Student: The target is region 4 of Sigma-70 from Mycoplasmatota: MKNNPINDIKNIEHLCSLFEKYEGLLTQTQKQTFRLYFYENLSYAEIAKITATTRTAAYDSVHKAINNLKKIEAKTSE

The starting minibinder is: SQEEREMIARRLRLMQILIGRFLAAMEREGKKVSPEQLARLRELFEKAESLKYIVLTGPEAMVEIVKREAKKLLEEAIEAFEAVEASN

Backbone model:
Amino acid sequence: MKNNPINDIKNIEHLCSLFEKYEGLLTQTQKQTFRLYFYENLSYAEIAKITATTRTAAYDSVHKAINNLKKIEAKTSE
Amino acid sequence: SQEEREMIARRLRLMQILIGRFLAAMEREGKKVSPEQLARLRELFEKAESLKYIVLTGPEAMVEIVKREAKKLLEEAIEAFEAVEASN
Repeated sequence: MKNNPINDIKNIEHLCSLFEKYEGLLTQTQKQTFRLYFYENLSYAEIAKITATTRTAAYDSVHKAINNLKKIEAKTSE
Repeated sequence: SQEEREMIARRLRLMQILIGRFLAAMEREGKKVSPEQLARLRELFEKAESLKYIVLTGPEAMVEIVKREAKKLLEEAIEAFEAVEASN
């Protein structure tokens, strides 16, 4: 079973710490959807309603934000 | 700044969400959380609520203090989660 809840929690905390440092390097859509997903605990369907997009578009935006934050971290730390 | 205050408040909200997710995970896994452990987690939840109020409404001088306390509070929450896991 892959779900270690403490590890999942620590991963979410880490992503949010990256967001706090680097959100200025994300698009407005990526910032909005990241906040709704992680800080408001909304589903992708709920995010889609708020943003007038699709569930797939909300998913893509959140994951692009995550990937961009990880890329920035990799380039700024060795 | 108002942007920094809002970010700190969202961070504290995230901690409250993570407490809830942890408790849901313990229930799904059939793991026990003692009354003392629940009281500790509720205390941390309530401290986060108080810090959100202070950072959003208080003087600018309090912003760095709340930021430091929020980081400490998250560390305490993780320790509390680990104590629950260790007792199961």

Tutor: Every structure and every change in binding here is a computational prediction, not a measurement.

Student: For the first round, rate M15Y as a change to binding.

Tutor: Highly beneficial, by prediction, so it is carried forward. On binder helix 1, M15 has no steady partner, while Y15 grazes target E13. Binder R10 also gains a salt bridge to target E23. These modest changes don't fully explain so large a gain.

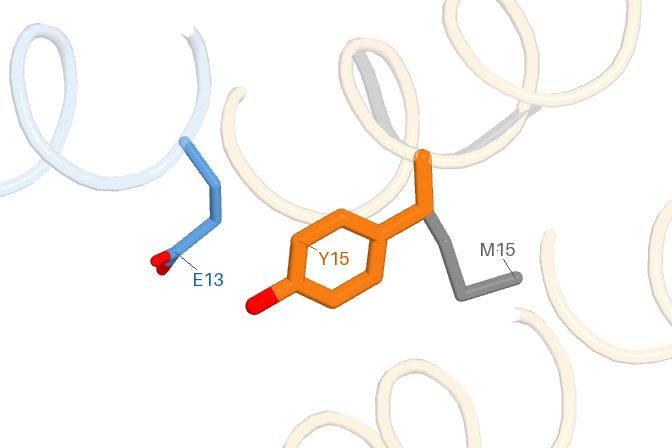
M15Y beside target E13, with the old side chain gray, the new one orange and the target's residues blue. The close-ups each come from a single predicted structure, whose polar contacts are dashed; the discussion ignores those that don't recur across predictions.

Student: True or false: relative to the running best, R13K+L18F would favor binding.

Tutor: True, as modelled, and both mutations stay. Binder R13 only brushes target Y39, whereas K13 forms a salt bridge with target E40. F18 keeps leucine's contacts with target I9 and I12 and adds E13, though binder R21 and F22 lose their packing against I12 and I9 respectively. The charge pair, the broader ring or both may help.

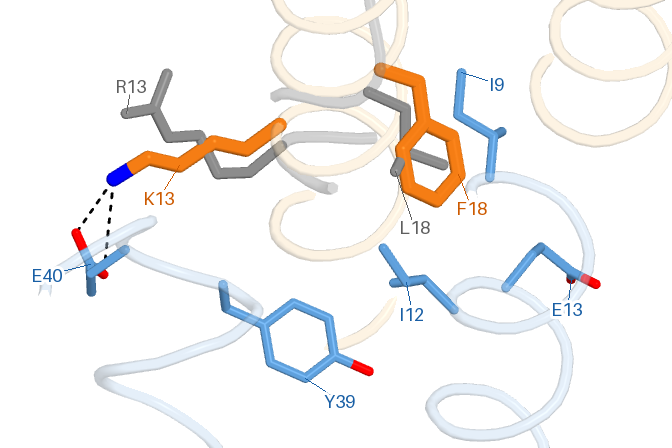
R13K+L18F with target I9, I12, E13, Y39 and E40.

Student: Does L14F+E82D bring stronger binding than the running best?

Tutor: No, predicted binding weakens greatly. Binder L14 rests against target C16 and Y39, while E82, on helix 3, meets target I6 and pairs with K10. The variant cannot be placed reliably, so crowding by the ring and aspartate's shorter reach are only guesses.

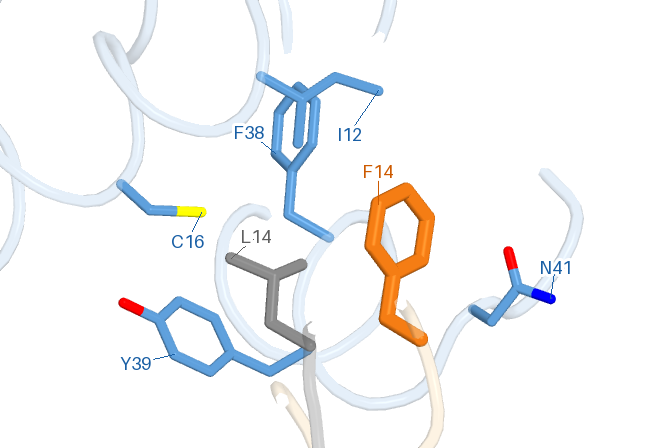
L14F among target I12, C16, F38, Y39 and N41.

Student: How would you rate M7H+R21N?

Tutor: Harmful, most likely. On helix 1, M7 lies against target E20, but H7 merely skims target E23. N21 preserves arginine's hydrogen bond to target N41, and binder F22 regains target I9. Losing the E20 packing or the positive charge could be responsible.

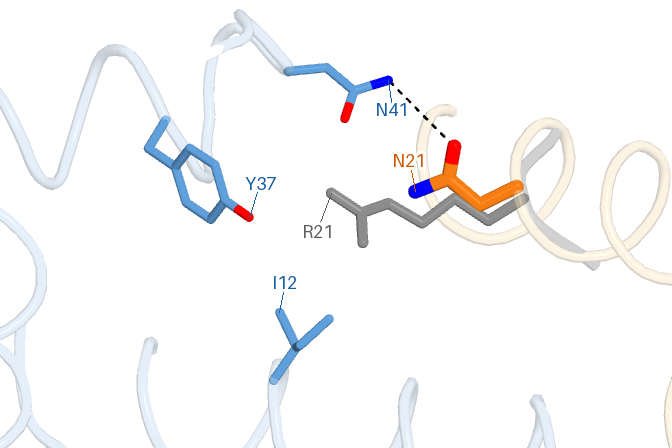
R21N near target I12, Y37 and N41.

Student: True or false: L74F would favor binding.

Tutor: False; predicted binding is about the same, so leucine stays. On helix 3, the ring keeps leucine's contact with target E13 and adds I9. Binder R11 gains a salt bridge to target E13 and a hydrogen bond to S17, yet the extra contacts bring no clear benefit.

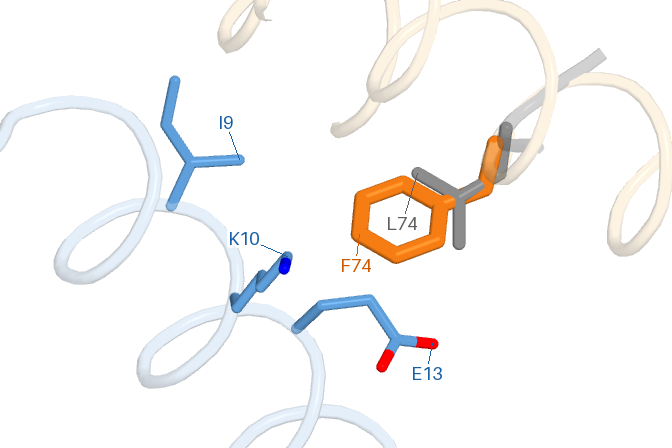
L74F with target I9, K10 and E13.

Student: Does E29Q strengthen binding?

Tutor: No, computed binding roughly matches the running best. Binder E29, late in helix 1, grazes target P5, and Q29 grazes both N3 and P5. Such marginal contact probably makes the charge unimportant.

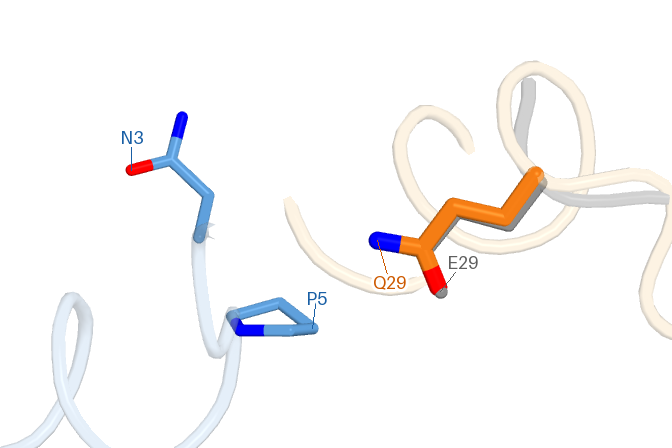
E29Q beside target N3 and P5.

Student: Rate I78D for this round.

Tutor: Very harmful, by prediction. I78 on helix 3 leans against target K10, and the aspartate variant has no dependable placement. An acid near lysine may sound attractive, but lysine also has a hydrocarbon stem, which isoleucine probably suits better.

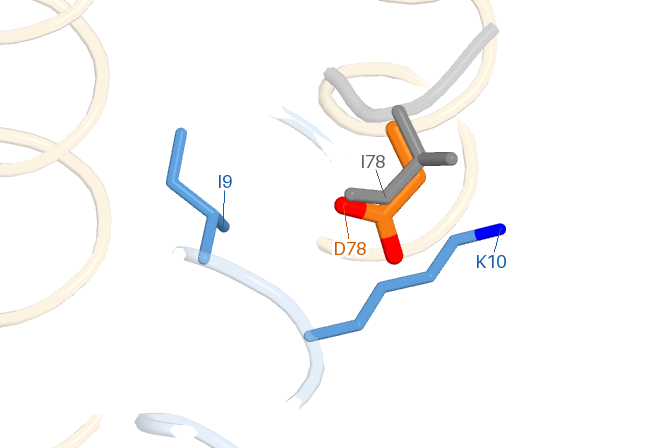
I78D laid onto the earlier design's pose, with target I9 and K10.

Student: True or false: F18Y+F22M would improve on the running best.

Tutor: False; it is expected to disfavor binding heavily. Y18 retains target I9 and I12 but loses E13, while M22 adds target P5 and I9 to phenylalanine's I6. Binder R11 and Y15 gain contacts with target E13, and binder F81 loses I9. Burying a hydroxyl beside isoleucines may be costly, but neither mutation is tested alone.

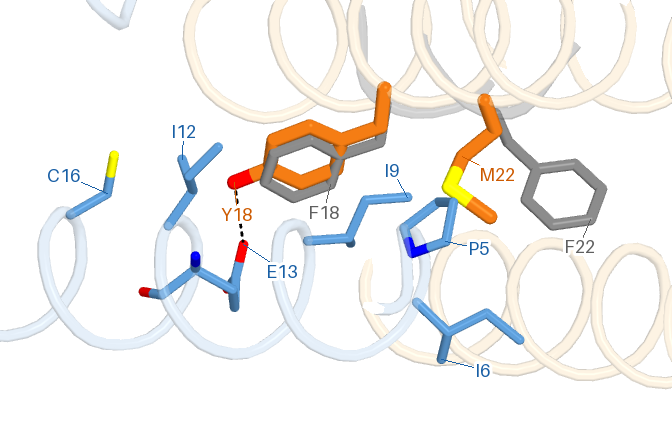
F18Y+F22M with target P5, I6, I9, I12, E13 and C16.

Student: Does F18M+R21W make binding stronger?

Tutor: No, modelled binding is far weaker. M18 still meets target I9, I12 and E13, and W21 keeps the hydrogen bond to target N41 while adding I12. Binder R11 loses its packing against target E20, but the contacts hardly explain a drop this large.

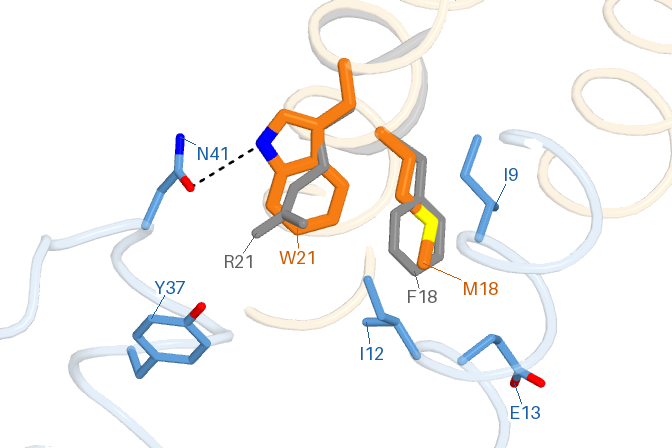
F18M+R21W with target I9, I12, E13, Y37 and N41.

Student: What is your rating of F22W+M26K?

Tutor: Severely harmful, most likely. On helix 1, F22 sits against target I6, and M26 lightly touches target P5. No trustworthy arrangement emerges for the variant. A bulkier ring or a new charge may fit this nonpolar patch poorly.

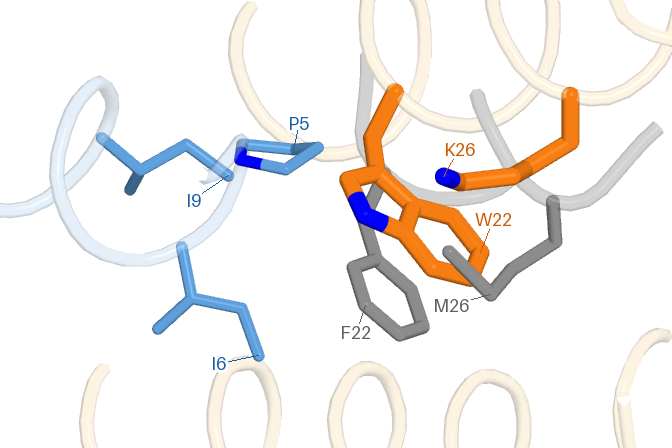
F22W+M26K near target P5, I6 and I9.

Student: True or false: A25Y would favor binding.

Tutor: False; predicted binding declines. Alanine and tyrosine both contact target P5 from helix 1. The ring finds no additional partner, suggesting that a small side chain already fills the useful space.

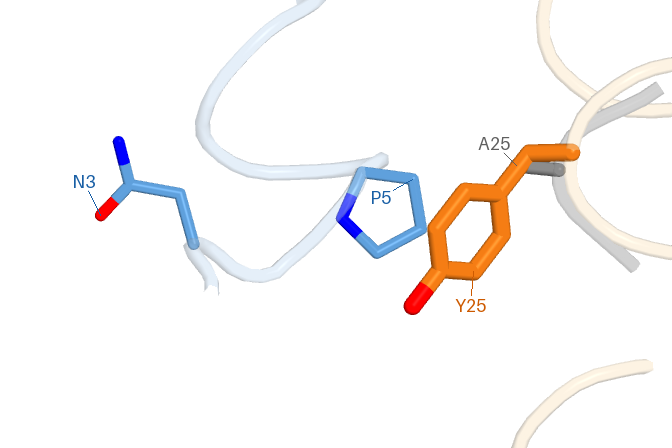
A25Y beside target N3 and P5.

Student: Does M7R+F18M bind more strongly than the running best?

Tutor: No, it is computed to bind far more weakly. R7 lies against target E20 as methionine does, without forming a salt bridge. M18 keeps target I9, I12 and E13, and binder F22 regains I9. The contacts don't explain the loss. Both rounds containing F18M fare badly, hinting that the ring matters, though each includes another mutation.

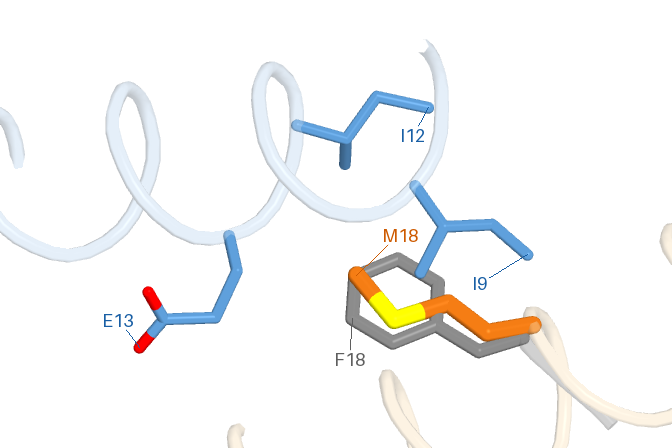
F18M against target I9, I12 and E13.

Student: Rate A39E as a change to binding.

Tutor: Neutral, most likely. The position is on binder helix 2, where neither alanine nor glutamate makes lasting contact with the target, so the added charge presumably has little to act on.

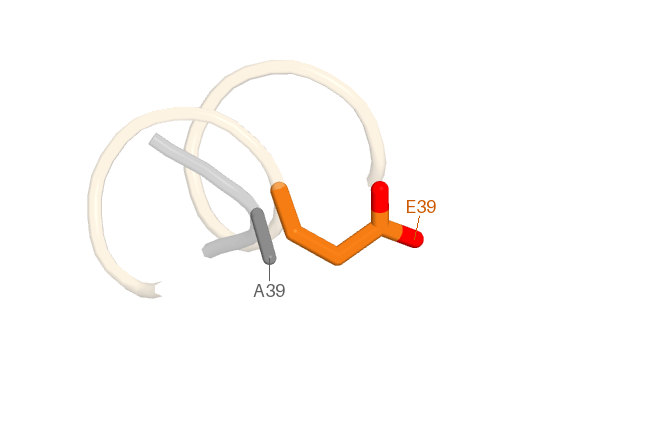
A39E, with no target residue close enough to draw.

Student: True or false: I17M would help binding.

Tutor: False; binding is expected to stay much the same. In the running best, I17 on helix 1 contacts target N41, and methionine reaches Y39 as well. Either nonpolar side chain seems adequate, and isoleucine remains.

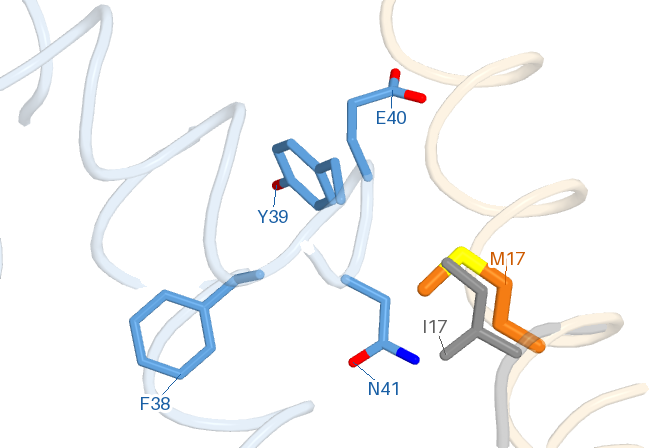
I17M with target F38, Y39, E40 and N41.

Student: Does R10K+R11N bring stronger binding?

Tutor: No, predicted binding falls sharply. On helix 1, binder K10 keeps arginine's contact with target Y39 and no longer puts a like charge near target R35. However, binder R11's packing and salt bridge with target E20 give way to a hydrogen bond from N11. That lost charge pair is a plausible cause, though not isolated.

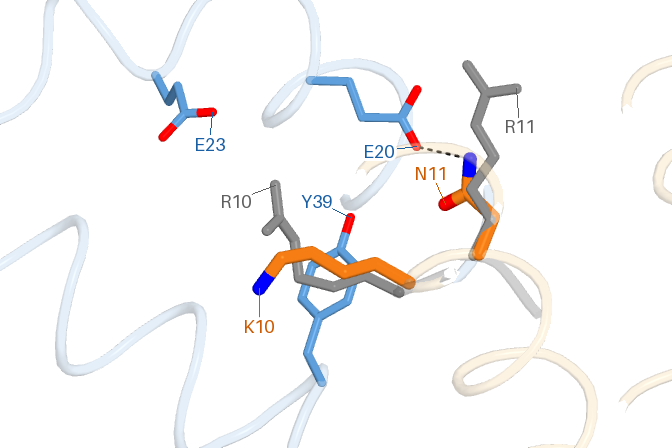
R10K+R11N with target E20, E23 and Y39.

Student: How do you rate L14R?

Tutor: Very harmful, as modelled. Arginine keeps leucine's contacts with target C16 and Y39, adding a salt bridge to E13 and a hydrogen bond to Y39, while binder R11 loses its packing against target E20. The cost of putting a long, charged side chain into a nonpolar site probably outweighs the new bonds.

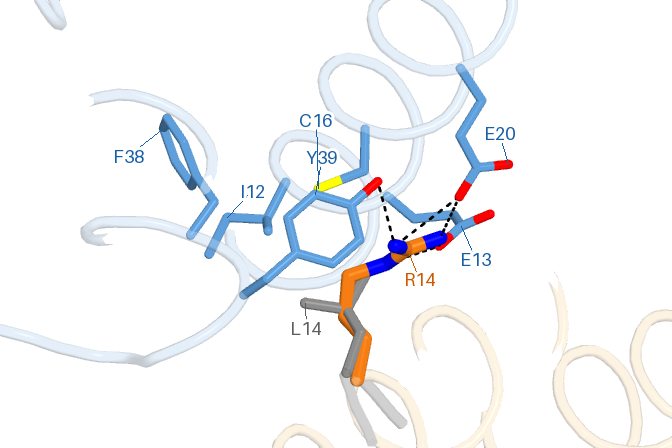
L14R among target I12, E13, C16, E20, F38 and Y39.

Student: True or false: relative to the running best, R21K would favor binding.

Tutor: True, by prediction, and it is kept. Lysine preserves the hydrogen bond to target N41 and also settles against target I12. Its slimmer tip may let the stem fit there while retaining the positive charge that asparagine and tryptophan lack.

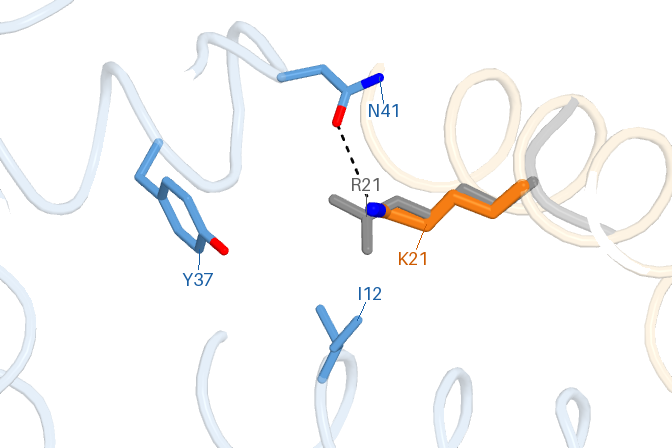
R21K near target I12, Y37 and N41.

Student: Does R11L+E82Y strengthen binding?

Tutor: No, computed binding is much weaker. Binder R11 and E82 form salt bridges with target E20 and K10 respectively, and neither replacement carries a charge. That may explain the loss, but the variant's placement is too uncertain to describe new contacts.

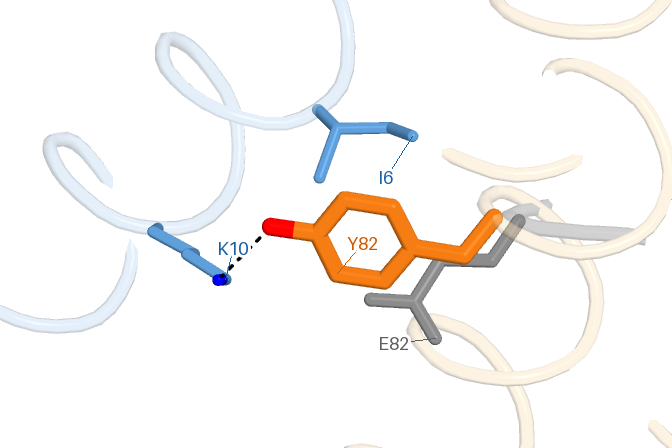
E82Y beside target I6 and K10.

Student: Which design ranks highest overall?

Tutor: The one carrying R13K+M15Y+L18F+R21K, predicted to bind far better than the start, with a confidently modelled interface: SQEEREMIARRLKLYQIFIGKFLAAMEREGKKVSPEQLARLRELFEKAESLKYIVLTGPEAMVEIVKREAKKLLEEAIEAFEAVEASN

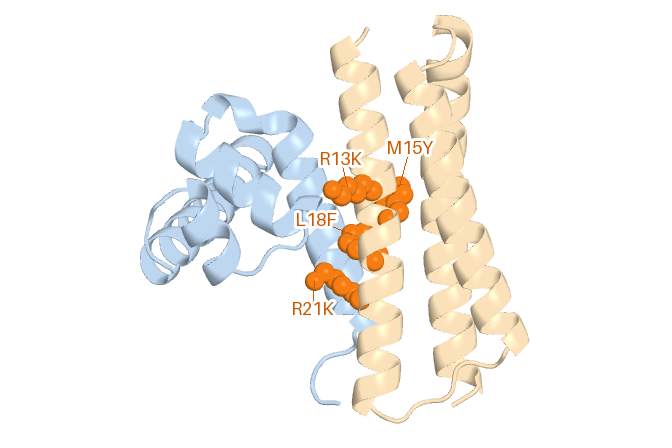
The whole final complex, with the target pale blue, the binder pale orange and the side chains that differ from the start as orange spheres.

Student: What does this target want from a binder?

Tutor: The predictions favor a nonpolar face built from helices 1 and 3. On helix 1, that means leucine at 14 against target C16 and Y39, phenylalanine at 18 over target I9, I12 and E13, and isoleucine or methionine at 17 by target Y39 and N41. Binder F22 and a small residue at 25 cover target I6 and P5. On helix 3, I78 meets target K10, F81 meets I6 and I9, and leucine or phenylalanine at 74 meets E13.

Around that face, they favor complementary charges: binder R11, K13 and E82 opposite target E20, E40 and K10. Tyrosine at binder position 15 and lysine at 21 each help as single mutations, whereas the evidence for 11, 13, 18, 22 and 82 comes from paired changes.

They disfavor arginine at 14, aspartate at 78, a large ring at 25, and combinations that replace F18 or give up the salt bridges of R11 or E82. Extra contacts alone do not ensure better predicted binding.